Biochemist: The target is a nucleotidyltransferase domain-containing protein from the PVC group.

Target sequence: MRRPKIDIPKKDIEEFCKKNHIDALALFGSVLSDQFNSESDIDFLVQFERDHKPSLFGIVRMEEELKVLFQRDIDLKTPFEISKFFREEVIKEAYPIYGSKRFQSHRSYS

Starting binder: SKKEKKKAIEKVKRAVERFENEFERLSPSSPAARFEFRRELQDQKDEVEEFLKEIEEDADDEDEEELDRELASLLEKLKSLLERRIAALA

Predicted starting complex, target first:
Amino acid sequence: MRRPKIDIPKKDIEEFCKKNHIDALALFGSVLSDQFNSESDIDFLVQFERDHKPSLFGIVRMEEELKVLFQRDIDLKTPFEISKFFREEVIKEAYPIYGSKRFQSHRSYS
Amino acid sequence: SKKEKKKAIEKVKRAVERFENEFERLSPSSPAARFEFRRELQDQKDEVEEFLKEIEEDADDEDEEELDRELASLLEKLKSLLERRIAALA
């Protein structure tokens, strides 16, 4: 697993995730690669608790909070923004930073 | 809240662009995969409908009316794309 090119403030991340009803949070994209630079955004993959879907403005506020923590532009990607097809590849390469649950690549079909 | 609305607009614009690109690249290979993909698109459509409700409930006075219209227009476009893909998978 590749290592992030940023420091991870674990305690602040735990508080952020608990406050926002997040089951799992992970890094992906350029932050895990040698292409990461001072102008790069930080991409997060997020899984929310089943019954706690955020509002659109709630998602935007979460990005602003993370921007304060990391002092970089943030792209918090939810199921709304990641197709089922790309989700499997993104999850495989993601670097987990919070949560004991795995990201779902497929919804349960019962 | 002008700042939040402008950021939401940019976020939804990116979502529309990503979805348009995916129409050409996602081709379920089996009836089971087609059913699963169609259900996922329906869930995404339901989420977009909840976002549209949020805009209606959070609508402010004239200063933000143009931003609200732009954001709603983008969400309606995304909803239409989802509806079209769902119908194609029926």
């Amino acid at each position: 697993m590749r290592r992030p090119k940023i420091d991870i403030p674990k305690k602040d991340i735990e508080e952020f995730c608990k406050k926002n009803h997040i089951d799992a949070l992970a890094l992906f994209g350029s932050v895990l690669s040698d292409q990461f630079n001072s102008e790069s955004d930080i991409d997060f993959l997020v899984q929310f608790e089943r019954d706690h879907k955020p509002s659109l403005f709630g998602i935007v506020r979460m990005e602003e909070e993370l921007k304060v923590l990391f002092q970089r532009d943030i792209d918090l990607k939810t199921p709304f923004e990641i197709s089922k097809f790309f989700r499997e590849e993104v999850i495989k390469e993601a670097y987990p930073i919070y949560g004991s649950k795995r990201f779902q690549s497929h919804r349960s079909y019962s | 809240s002008k700042k939040e609305k402008k950021k939401a607009i940019e976020k939804v614009k990116r979502a529309v662009e990503r979805f348009e690109n995916e129409f050409e690249r996602l081709s379920p290979s089996s009836p089971a995969a087609r059913f699963e993909f169609r259900r996922e698109l329906q869930d995404q459509k339901d989420e977009v409908e909840e976002f549209l409700k949020e805009i209606e409930e959070d609508a402010d006075d004239e200063d933000e009316e143009e931003l609200d219209r732009e954001l709603a227009s983008l969400l309606e476009k995304l909803k239409s794309l989802l509806e079209r893909r769902i119908a194609a998978l029926a």

Structural biologist: The structures and the effects of every mutation come from computational prediction, not from measurement.

Biochemist: What does E22→D do, in the binder's first helix?

Structural biologist: It comes out about level with the starting design, which remains the incumbent. E22 lies against the target's S83 and hydrogen-bonds to it, while the shorter aspartate has no lasting contact. That bond appears dispensable.

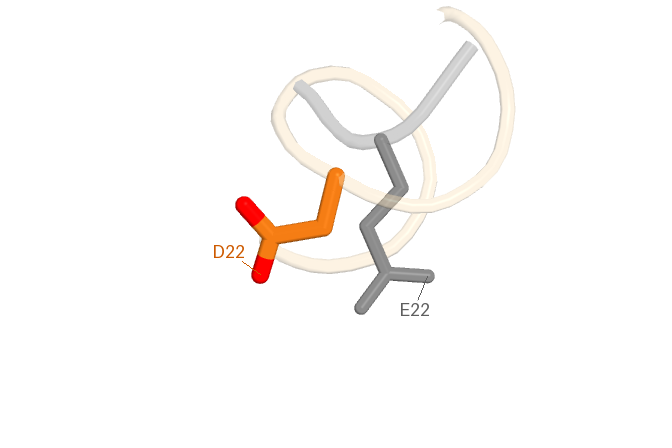
E22→D, with the old binder overlaid on the new pose: the old side chain is gray and the new one orange, while target residues, blue in other close-ups, are too distant to be drawn. Only one of the repeated predictions is pictured each time, with dashes for its possible hydrogen bonds; the text follows the consensus of the predictions, so the two can differ.

Biochemist: And a charge reversal in the second helix, E47→K?

Structural biologist: The calculation disfavors it. E47 only grazes the target's F80, and lysine finds no stable partner, so the local contacts explain little. Elsewhere, the binder's K11 loses its hydrogen bond to the backbone of target L76, which may contribute.

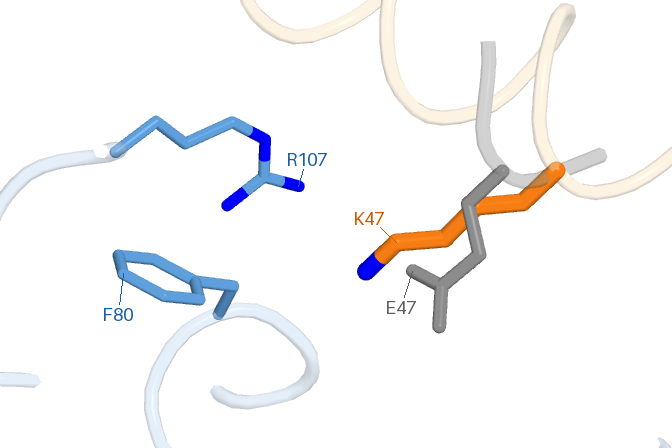
E47→K beside target residues F80 and R107.

Biochemist: How does E54→M fare, farther along that helix?

Structural biologist: It comes out far behind in the prediction. E54 hydrogen-bonds to the target's S55 and to the backbone of L56 and F57, where a target helix begins. Backbone NH groups are exposed at the start of a helix, so the carboxylate probably caps them. Methionine cannot do that well, and the variant has no reliable placement on the target.

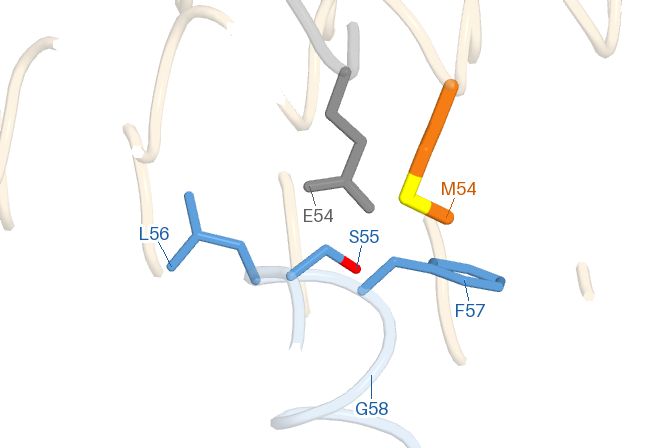
E54→M with the target's S55, L56, F57 and G58.

Biochemist: What about K11→Q, in the first helix?

Structural biologist: That is strongly disfavored, leaving the binding mode uncertain. K11 forms salt bridges with the target's E63, D75 and E81 and hydrogen-bonds to the backbone of L76. Glutamine can donate hydrogen bonds too, but this acidic cluster seems to need a positive charge.

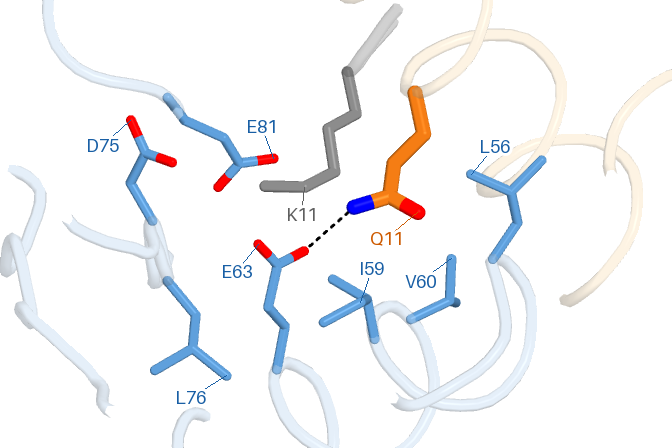
K11→Q among target residues including E63, D75, L76 and E81.

Biochemist: What happens with E54→P?

Structural biologist: The variant falls far behind, with no dependable pose. Proline cannot replace glutamate's hydrogen bonds to the target's S55, L56 and F57, and it may also distort the binder's second helix.

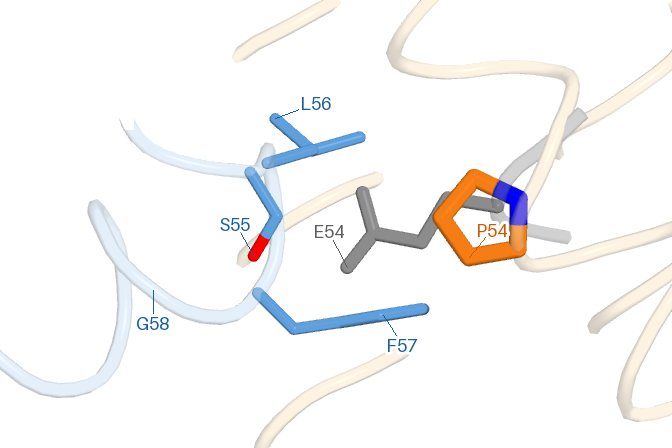
E54→P overlaid on the earlier design's pose, near target residues S55 to G58.

Biochemist: And A8→Y, in the first helix?

Structural biologist: It is heavily disfavored by the calculation. A8 nestles against the target's L56 and F57, where a methyl group suits close hydrophobic packing. Tyrosine is probably too bulky, though the variant's pose is too uncertain to show a specific clash.

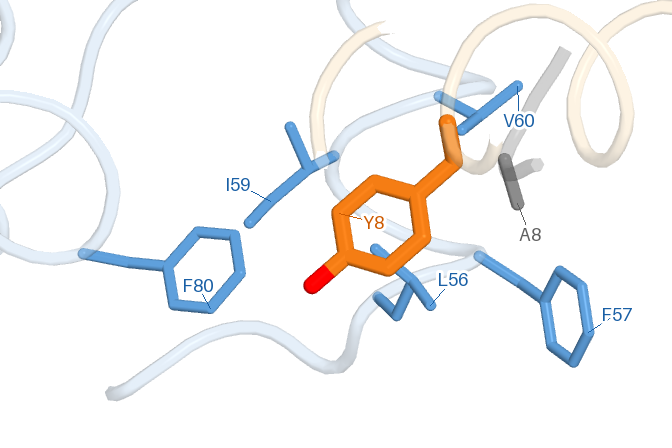
A8→Y overlaid on the earlier design's pose, with the target's L56, F57, I59, V60 and F80.

Biochemist: How does the polar substitution E54→N compare?

Structural biologist: It lands far behind the incumbent, and no convincing complex emerges. Asparagine can accept hydrogen bonds, but it is shorter than glutamate and neutral. I infer that the target backbone at L56 and F57 needs glutamate's reach, its charge, or both.

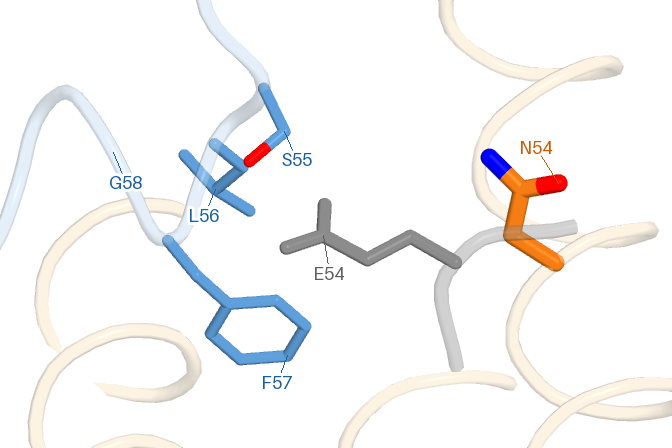
E54→N next to target residues S55 to G58.

Biochemist: What does R14→A do in the first helix?

Structural biologist: The prediction is essentially unchanged, so the mutation is not kept. R14 only brushes the target's D75, and alanine makes no persistent contact. Unlike the binder's K11, this positive charge seems to contribute little.

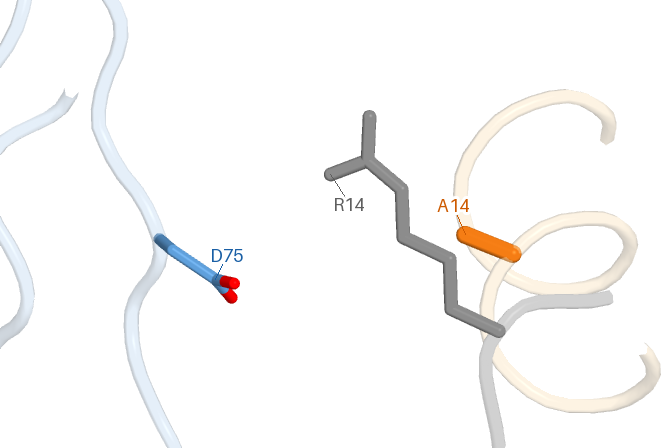
R14→A with the target's D75.

Biochemist: And E54→L?

Structural biologist: The calculation strongly disfavors it and cannot place the binder with confidence. Leucine is helix-friendly and might seem a match for the target's L56 and F57, but its side chain cannot bond to their backbone. Hydrophobic neighbors do not necessarily call for a hydrophobic partner.

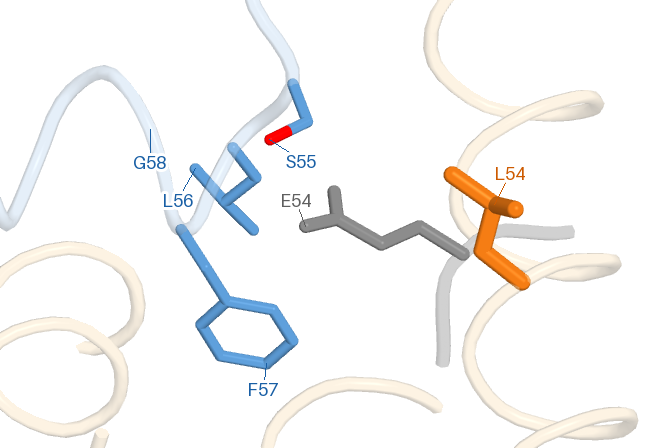
E54→L overlaid on the earlier design's pose, beside target residues S55 to G58.

Biochemist: What about F37→W, in the second helix?

Structural biologist: It comes out ahead in the prediction and becomes the incumbent. F37 hardly reaches the target's K84, whereas tryptophan rests against its F85. The larger ring plausibly closes a gap to that aromatic side chain. Other contacts appear too: binder K11 with target F80, binder R18 with target K77, and a hydrogen bond from binder Q44 to the backbone of target I82.

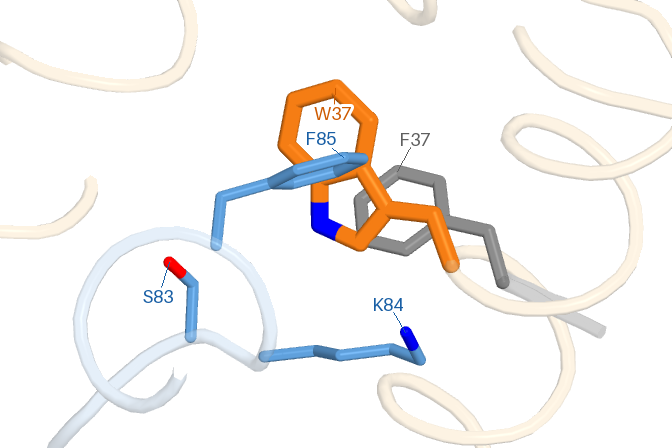
F37→W with the target's S83, K84 and F85.

Biochemist: With W37 in place, how does F51→N fare in the same helix?

Structural biologist: It is disfavored. F51 lies across the target's S55, L56 and F80. Asparagine retains only L56, adding a hydrogen bond to its backbone. The binder shifts, and its K11 loses the salt bridge to target E81. The new bond apparently cannot make up for the ring's broad packing.

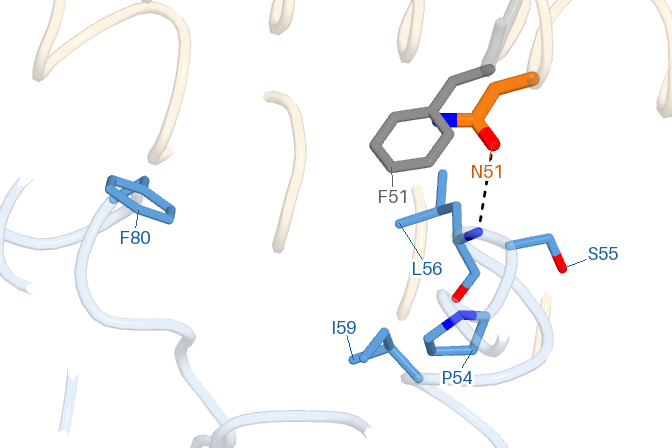
F51→N among the target's P54, S55, L56, I59 and F80.

Biochemist: What comes of R14→Y?

Structural biologist: Roughly a tie, and the incumbent stays. Tyrosine leans on the target's K77, replacing arginine's marginal contact with D75, while the binder's K7 switches its salt bridge from target E64 to E63. With alanine also making little difference, position 14 looks tolerant.

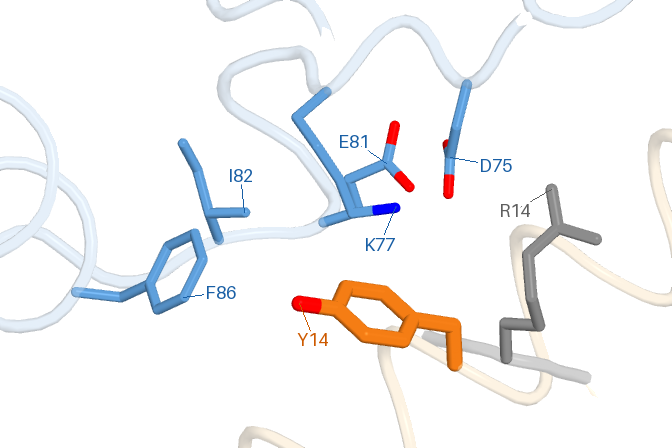
R14→Y near the target's D75, K77, E81, I82 and F86.

Biochemist: And Q44→L, in the second helix?

Structural biologist: This one comes out behind. In the incumbent, Q44 hydrogen-bonds to the target backbone at P79 and I82. Leucine has no polar group to offer and holds no contact there, which suggests the amide helps fasten this stretch of the target.

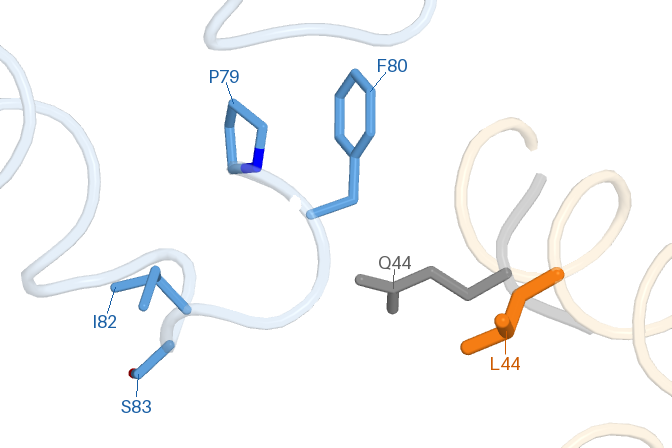
Q44→L with the target's P79, F80, I82 and S83.

Biochemist: How about E4→Q, near the binder's N-terminus?

Structural biologist: The mutation is disfavored by the calculation. E4 sits against the target's V60 and R61 and forms a salt bridge with R61. Glutamine keeps only the V60 contact. Since the two side chains are nearly the same size, the missing charge is the likely cause.

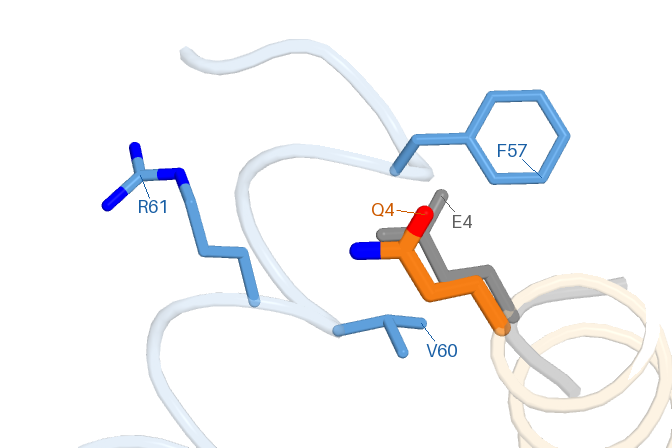
E4→Q beside the target's F57, V60 and R61.

Biochemist: What does E36→Y do in the second helix?

Structural biologist: It puts the variant far behind in the prediction. E36 forms a salt bridge with the target's K84, whereas tyrosine merely skims its F80, K84 and S105 to R107. The pose changes, and binder K11 loses its pairing with target E81. The cost may come from that wider displacement as well as the lost charge.

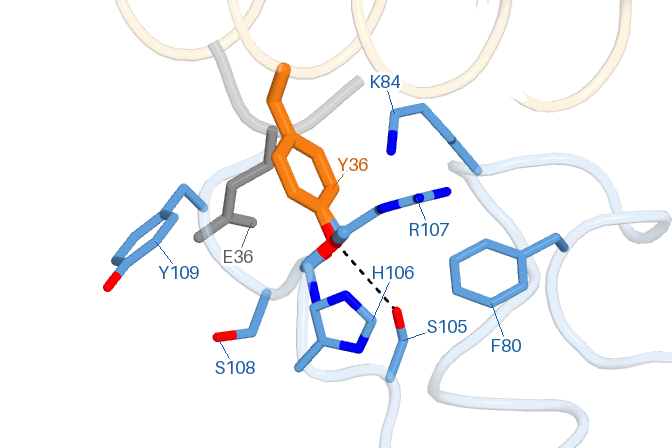
E36→Y with the target's F80, K84 and S105 to Y109.

Biochemist: And K7→R, in the first helix?

Structural biologist: It is favored by the calculation and joins W37 in a new incumbent. K7 pairs with the target's E64 but sits near the positive K67. Arginine keeps the packing against target V60, instead bridges to E63 and D75, and hydrogen-bonds to the backbone of I74. Its broad guanidinium group can serve several acceptors at once, which probably suits this acidic patch, and less repulsion from K67 may help.

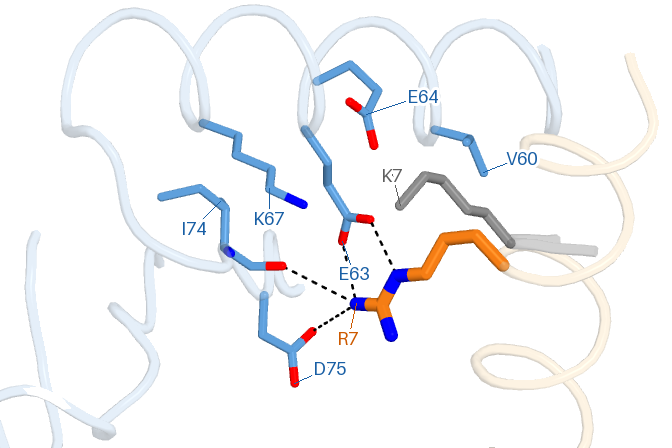
K7→R among the target's V60, E63, E64, K67, I74 and D75.

Biochemist: On that background, what about R18→N in the same helix?

Structural biologist: It comes out about even and is not carried forward. R18 forms a salt bridge and a backbone hydrogen bond with the target's E81, but also lies against its like-charged K77. Asparagine scarcely touches E81. Losing an attraction and a repulsion together may roughly cancel out.

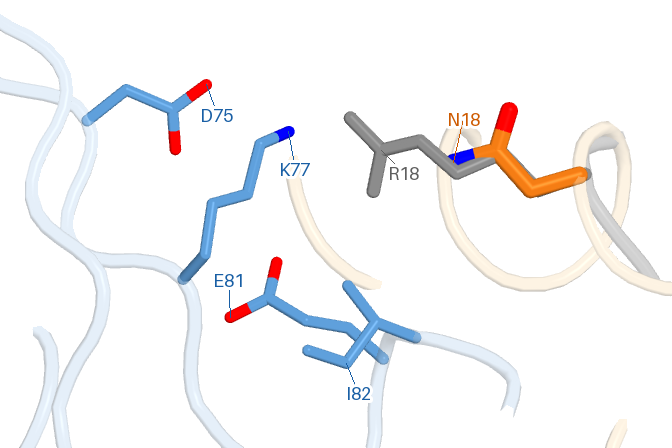
R18→N near the target's D75, K77, E81 and I82.

Biochemist: How does F51→M do?

Structural biologist: The prediction puts it behind the incumbent. Methionine touches the target's L56 but gives up S55 and F80. The binder moves, and its K11 again loses the bridge to target E81. As both a polar and a hydrophobic replacement fall short, the ring's size and shape probably matter.

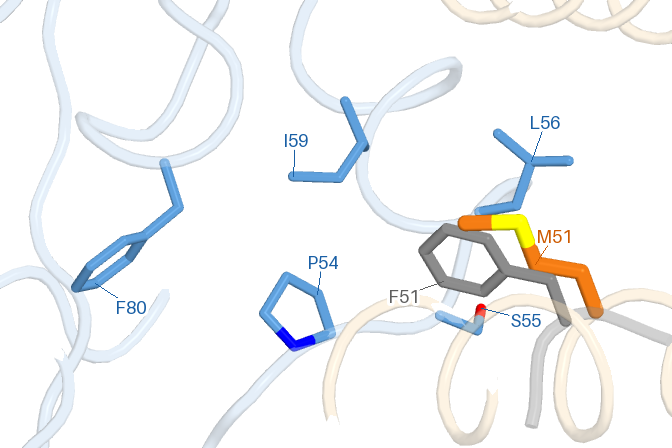
F51→M with the target's P54, S55, L56, I59 and F80.

Biochemist: Which design stands best overall?

Structural biologist: The one carrying K7→R/F37→W, which comes out far ahead of the starting design and has a confidently predicted interface.

Final binder: SKKEKKRAIEKVKRAVERFENEFERLSPSSPAARFEWRRELQDQKDEVEEFLKEIEEDADDEDEEELDRELASLLEKLKSLLERRIAALA

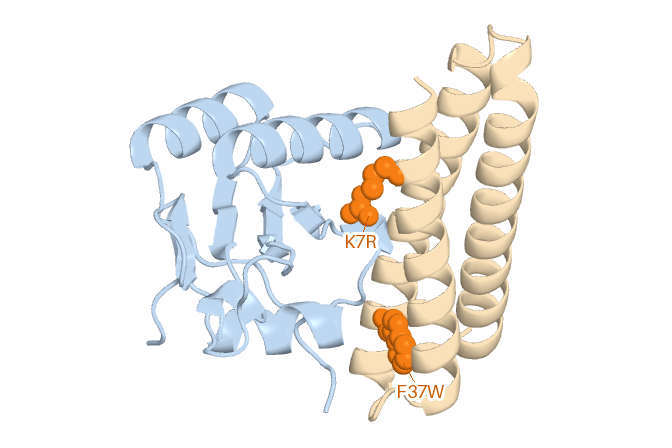
The final complex, with the target pale blue, the binder pale orange and the side chains from K7→R/F37→W as orange spheres.

Biochemist: So what does this target want from a binder?

Structural biologist: The predictions favor matched charges along the binder's first helix: arginine at 7 and lysine at 11 for the target's acidic patch of E63, D75 and E81, and glutamate at 4 for its R61. Around the target's L56 and F57, they favor glutamate at binder position 54 to bond with the backbone, a small residue at 8, and phenylalanine at 51 to span across to target F80. Farther along, they favor glutamine at 44 for the target backbone at P79 and I82, and tryptophan at 37, which meets the target's F85 and Y109 in the final model.

The changes to avoid are neutralizing binder positions 4, 11 or 54, putting tyrosine at 8 or 36, reversing the charge at 47, removing the ring at 51, and trading the backbone hydrogen bonds of 44 or 54 for hydrophobic bulk. Positions 14, 18 and 22 accept the substitutions tried with little effect on predicted binding.